Biochemist: The target is a DUF1289 domain-containing protein from Gammaproteobacteria: MKPNATTAMEQLIEEVRFTIPFELPVSDLCSGICNGCSKKLIDFLDIEIGDWEQRLQQGEKPGLGDIEKLAKTSRKIYRVLQKNKLV

The starting nanobody, numbered sequentially along its chain, is: EVQLVESGGGLVQPGGSLRLSCAASGFSFRRFSMSWVRQAPGKGLEWVSYISLRSTIINYADSVKGRFTISRDNSKNTLYLQMNSLRAEDTASYYCARSQILLDLGEVWGQGTLVTVSS

In silico complex, binder last:
Amino acid sequence: MKPNATTAMEQLIEEVRFTIPFELPVSDLCSGICNGCSKKLIDFLDIEIGDWEQRLQQGEKPGLGDIEKLAKTSRKIYRVLQKNKLV
Amino acid sequence: EVQLVESGGGLVQPGGSLRLSCAASGFSFRRFSMSWVRQAPGKGLEWVSYISLRSTIINYADSVKGRFTISRDNSKNTLYLQMNSLRAEDTASYYCARSQILLDLGEVWGQGTLVTVSS
């Protein structure tokens, strides 16, 4: 039913890039309570997504476990950002 | 209510062309990746093509590469499949499906549209 694991990882990365506000300036992140935690989480996810983008470009094939782990991490971060009204 | 409605199926001769449409309603179409999946009579489901939410990633099954083209128009909430050089083995019910991995939203499928390629 689904395309191969590489396509699934690419789909997830595009979803994360579209949904998570990686480009928010520090001034926007400093306007509310706990925004320091949000910047730390956004920066962490940026590194993780960037790492996978490079590995895919180099031809590495992700496993289903890799997709599940990244999706779970991204979802948890999304929920924190949602609570902080950044998404 | 979330709905996907396929149309454009029919009877076509080998070598012919057909354009399928999938009209989406009840959700933010532009936020979802879309796929075409087909099921030949008495067979299992076969993934056909995929297009990402911003059309930056497009993939095809080897069996249809060079003959089928997936596209989307987010302003019209519509997914398309242009099928050229049709063969008897392309005979199937064609379904569009939406998916999203990040928020773990359930897949939604249309009811399908039948394509018959026959002399």

Structural biologist: Every structure and outcome here is a computed prediction, with nothing measured in a lab.

Biochemist: What does R31→E + T56→Y do to the nanobody?

Structural biologist: The pair is predicted to be very harmful. R31 in CDR1 lay against target F18, and T56 in CDR2 hydrogen-bonded to target E14. Now the complex cannot be modelled reliably. Tyrosine may be too bulky there, but either edit could be responsible. The start remains the incumbent.

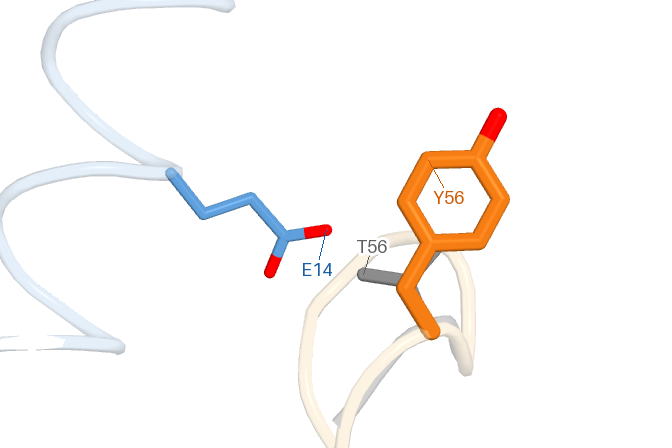
T56→Y near target E14, overlaid on the earlier pose, with the old side chain gray, the new one orange and target residues blue. In every panel, a dashed line is a polar contact in that particular model; the text follows the consensus of the predictions, so the two can differ.

Biochemist: And R30→S, in CDR1?

Structural biologist: It is predicted to be harmless, though no gain. Arginine and serine both only graze target F18, so probably little depends on this side chain. The incumbent stays.

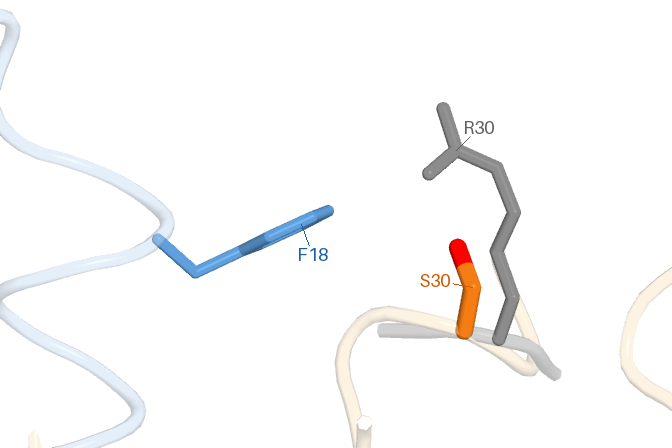
R30→S beside target F18.

Biochemist: What about Y50→F + N59→W, in CDR2?

Structural biologist: The modelled interface improves, and this becomes the incumbent. F50 keeps the tyrosine's packing on target T7 and Q11 but loses P3. W59 gives up asparagine's hydrogen bond to T7 and rests on P3 instead. Aromatic rings often pack well on proline, although this design cannot divide the credit.

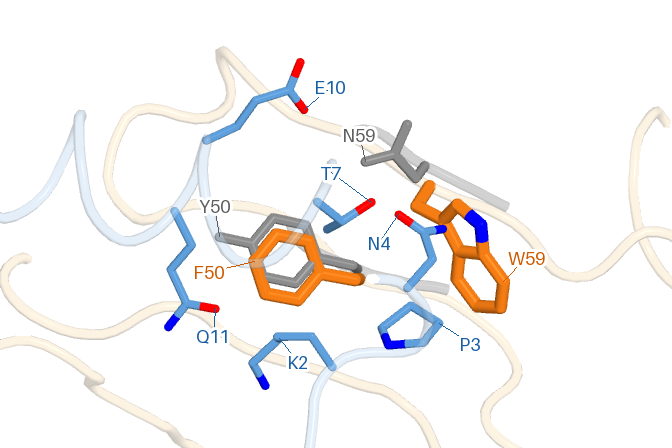
Y50→F + N59→W with target P3, T7 and Q11.

Biochemist: How does R30→V fare?

Structural biologist: The modelled interface is essentially unchanged. Valine packs against target F18, which arginine only brushed, but the contact brings no evident benefit. R30 stays.

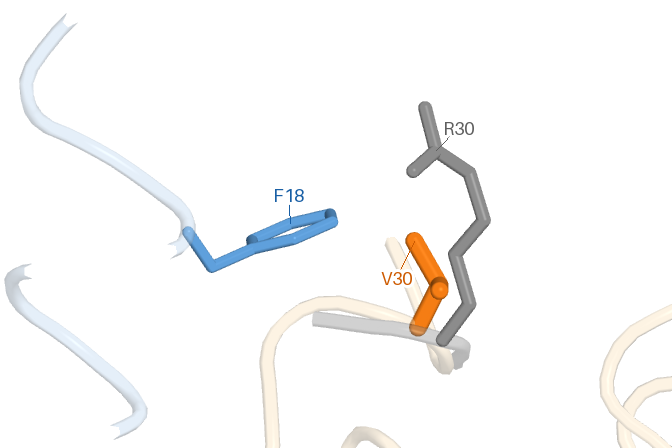
R30→V next to target F18.

Biochemist: And R54→L, in CDR2?

Structural biologist: That is predicted to be helpful. Arginine formed a salt bridge with target E14. Leucine loses it, keeps the backbone hydrogen bond and packing with E14, and reaches target F18. Covering that aromatic ring may be worth more than the charge pair. Binder S33 also gains a hydrogen bond to target Q11, and F50 regains target P3. This is the new incumbent.

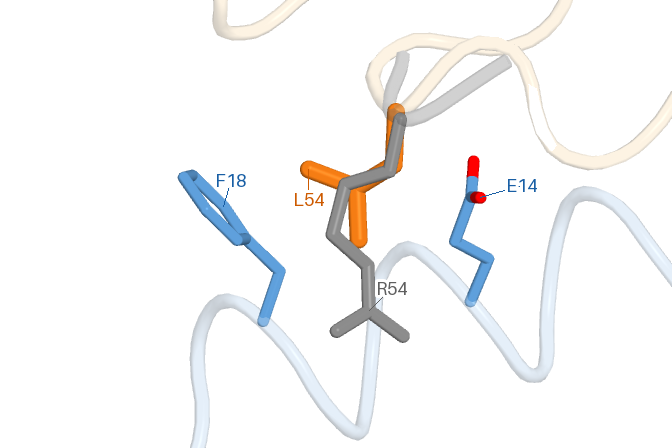
R54→L with target E14 and F18.

Biochemist: What happens with D104→N, in CDR3?

Structural biologist: The prediction is that it is harmless, without improving anything. Asparagine packs on target R75, which aspartate hardly reached, while framework W47 loses contact with target K2. The negative charge seems dispensable, but the incumbent stands.

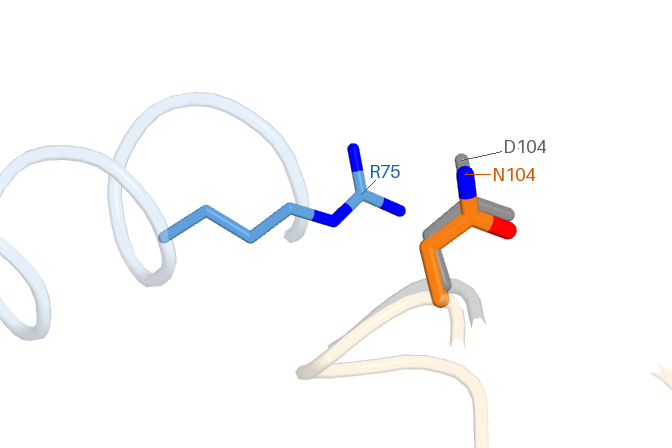
D104→N beside target R75.

Biochemist: And S99→K, in the same loop?

Structural biologist: The modelled interface deteriorates sharply. Serine hydrogen-bonded to target Q11, whereas lysine only skims Q11 and E15, and binder F50 slips off target P3. The long side chain probably cannot fit where the small hydroxyl did. We keep S99.

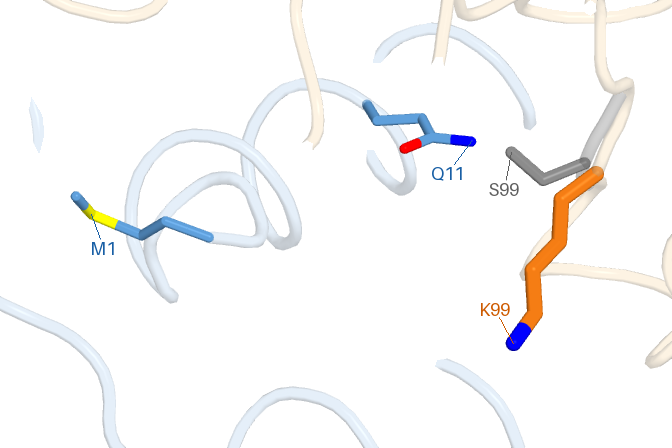
S99→K near target M1 and Q11.

Biochemist: What does I101→G do?

Structural biologist: It is predicted to be severely harmful, leaving no trustworthy pose. This CDR3 isoleucine packed against target A8, Q11 and L12, with backbone hydrogen bonds to E15 and R75. Glycine removes the hydrophobic side chain and may loosen that backbone too. I101 stays.

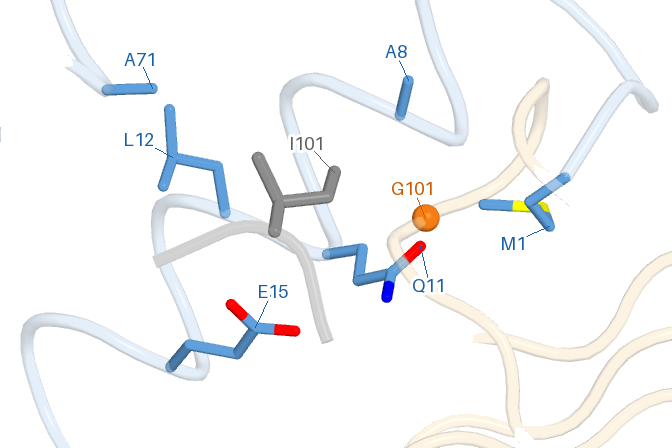
I101→G overlaid on the earlier pose, with target A8, Q11, L12 and E15.

Biochemist: And its neighbor, L102→T?

Structural biologist: Again the modelled interface deteriorates greatly, with no dependable placement. Leucine nestled among target E15, V16, T19, S74 and R75, its backbone bonding to E15 and R75. Threonine is shorter and more polar, so it presumably fills that space poorly. The incumbent holds.

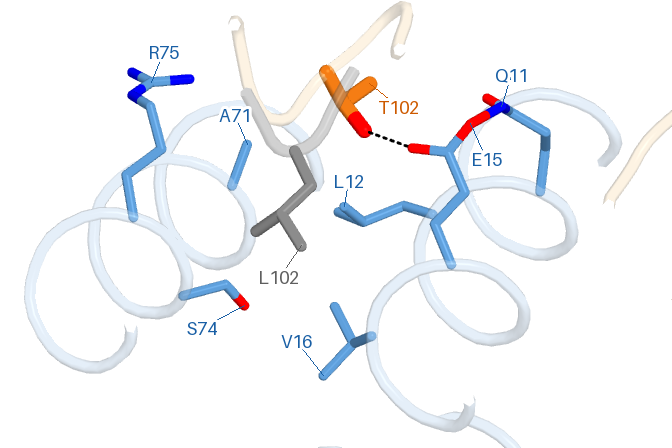
L102→T among target E15, V16, S74 and R75.

Biochemist: How about S99→F?

Structural biologist: This is predicted to be very harmful. Phenylalanine packs on target M1 and Q11 but loses serine's hydrogen bond to Q11. Together with the lysine result, that suggests the position needs something small and polar, so serine remains.

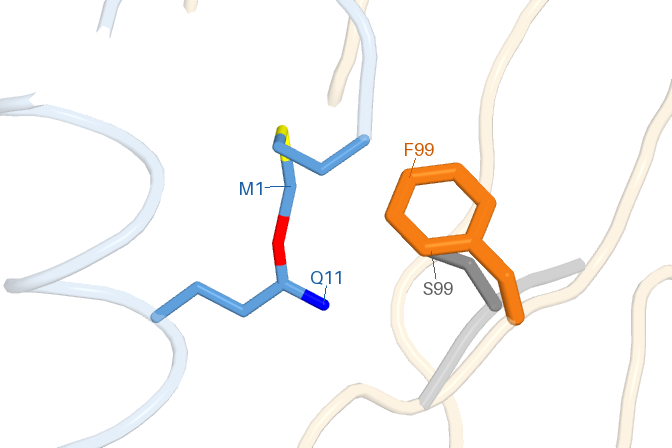
S99→F with target M1 and Q11.

Biochemist: What if tyrosine returns, with F50→Y?

Structural biologist: The modelled interface deteriorates. Tyrosine still packs on target T7 and Q11 and adds a hydrogen bond to Q11, but loses P3. The hydroxyl may shift the ring unfavorably. This isolates a preference for phenylalanine, which we keep.

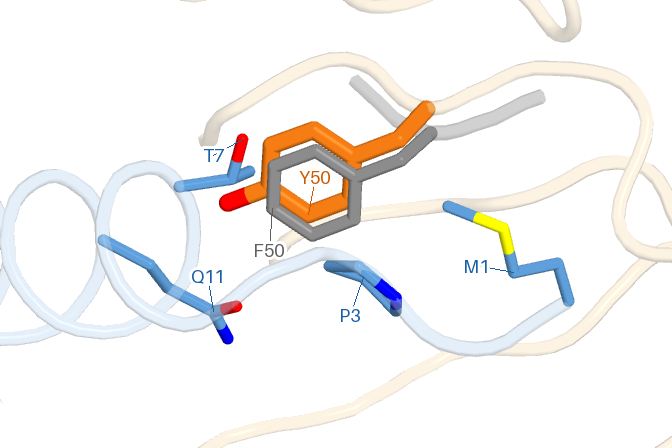
F50→Y with target P3, T7 and Q11.

Biochemist: And F50→Y + E107→S?

Structural biologist: Together they are predicted to be strongly harmful. Tyrosine makes the same trade as before. In CDR3, E107 hydrogen-bonded to the backbone of target M1, while serine makes no lasting contact. Binder S33 also loses its bond to target Q11. The setback exceeds that of tyrosine alone, suggesting that E107 matters. Neither edit is kept.

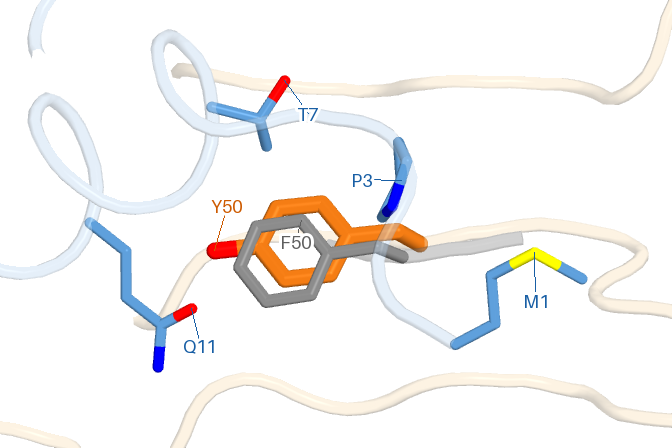
F50→Y from the paired design, near target M1, P3, T7 and Q11.

Biochemist: What comes of R31→A + F50→G?

Structural biologist: The modelled interface deteriorates. Alanine packs on target F18, which R31 now only skirts in the incumbent, but glycine gives up the ring's contacts with target P3, T7 and Q11. Binder R30 gains target F18 and I57 gains Q11, while S33 loses Q11 and L54 loses F18. The missing ring is a plausible cause, though it isn't isolated. The incumbent stays.

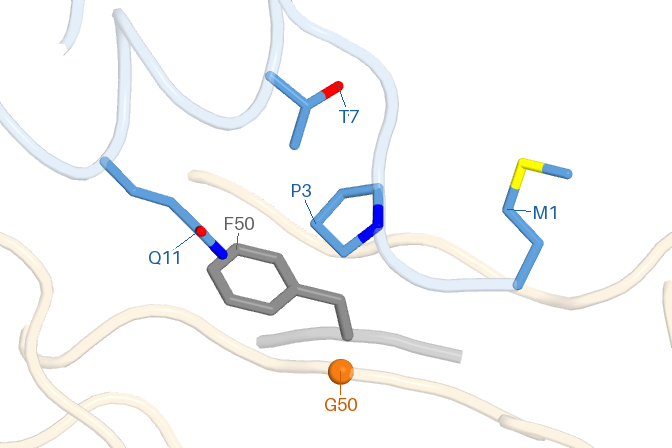
F50→G near target P3, T7 and Q11.

Biochemist: And S33→Y, in CDR1?

Structural biologist: It is predicted to be highly harmful. Serine packed against target Q11 and hydrogen-bonded to it, and with tyrosine no convincing pose emerges. There is probably no room for a ring so close to the target helix. S33 stays.

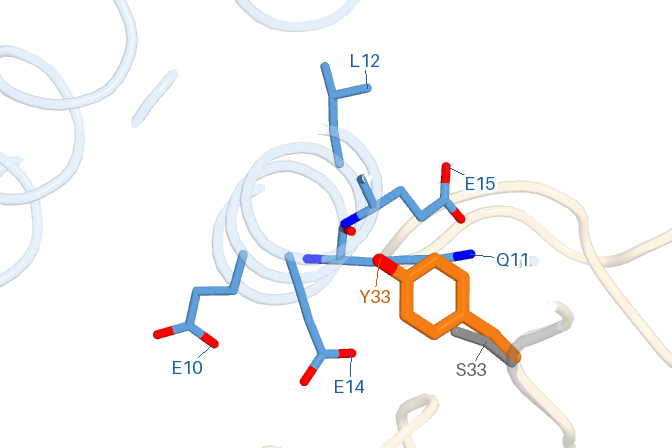
S33→Y overlaid on the earlier pose, near target Q11, E14 and E15.

Biochemist: What about R31→I?

Structural biologist: The modelled interface improves, making this the incumbent. The contacts don't explain why: isoleucine, like arginine, only grazes target F18, and binder S33 actually loses its hydrogen bond to target Q11.

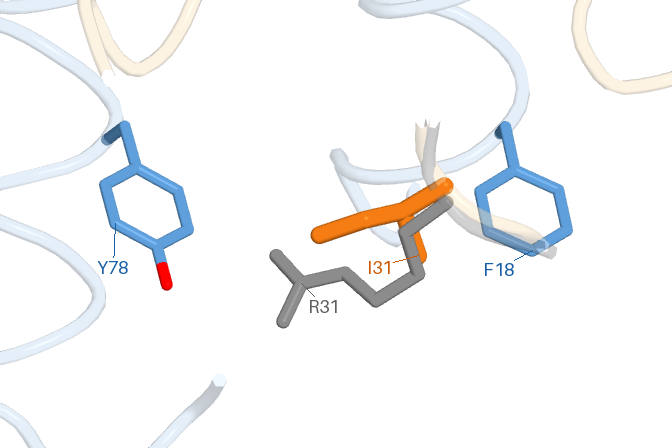
R31→I with target F18 and Y78.

Biochemist: How does F50→Y do in this background?

Structural biologist: Once more it is predicted to be harmful. Tyrosine holds target T7 and Q11 and hydrogen-bonds to Q11, but again gives up P3. The added bond apparently doesn't compensate, so F50 remains.

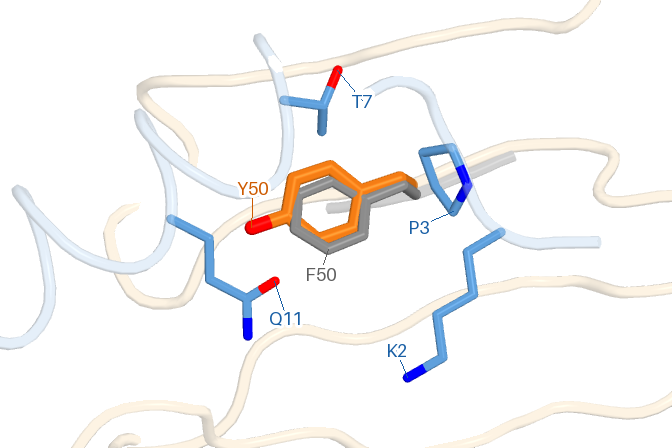
F50→Y near target K2, P3, T7 and Q11.

Biochemist: And F50→W + I101→L?

Structural biologist: The modelled interface deteriorates drastically, and the nanobody cannot be placed with confidence. F50 covered target P3, T7 and Q11, while I101 fitted against target A8, Q11 and L12. Tryptophan may be too large, or leucine may branch in the wrong place, but the two effects cannot be separated. Both are dropped.

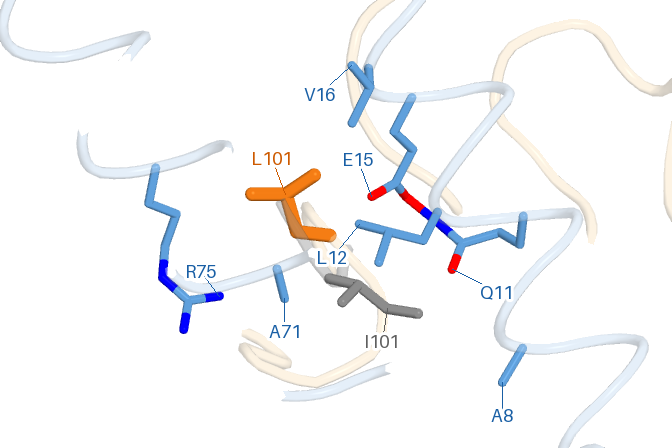
I101→L with target A8, Q11, L12 and E15.

Biochemist: Which design is best overall?

Structural biologist: The one carrying R31→I + Y50→F + R54→L + N59→W. Its predicted interface is confident and far better than the start's: EVQLVESGGGLVQPGGSLRLSCAASGFSFRIFSMSWVRQAPGKGLEWVSFISLLSTIIWYADSVKGRFTISRDNSKNTLYLQMNSLRAEDTASYYCARSQILLDLGEVWGQGTLVTVSS

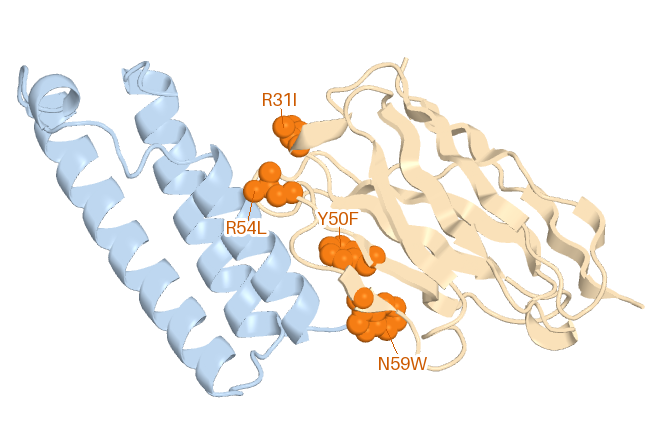
The whole final complex, with the target pale blue, the binder pale orange and the changed side chains as orange spheres.

Biochemist: So what does this target want from a binder?

Structural biologist: The predictions favor hydrophobic CDR3 side chains against its helices: I101 on target A8, Q11 and L12, and L102 on V16, T19 and S74, with both backbones bonding to target E15 and R75. Near target Q11, they favor small serines at binder positions 33 and 99 and phenylalanine at 50.

In CDR2, S52 and T56 hydrogen-bond to target E14, and L53 and L54 cover target F18, with leucine preferred to arginine at 54. At the target's N terminus, binder W47 and W59 rest on P3, and E107 bonds to the M1 backbone. Isoleucine is favored over arginine at binder position 31 for unclear reasons, while 30 and 104 tolerate the edits tried.

The predictions argue against shrinking I101 or L102, putting bulk at 33 or 99, and adding a hydroxyl to F50.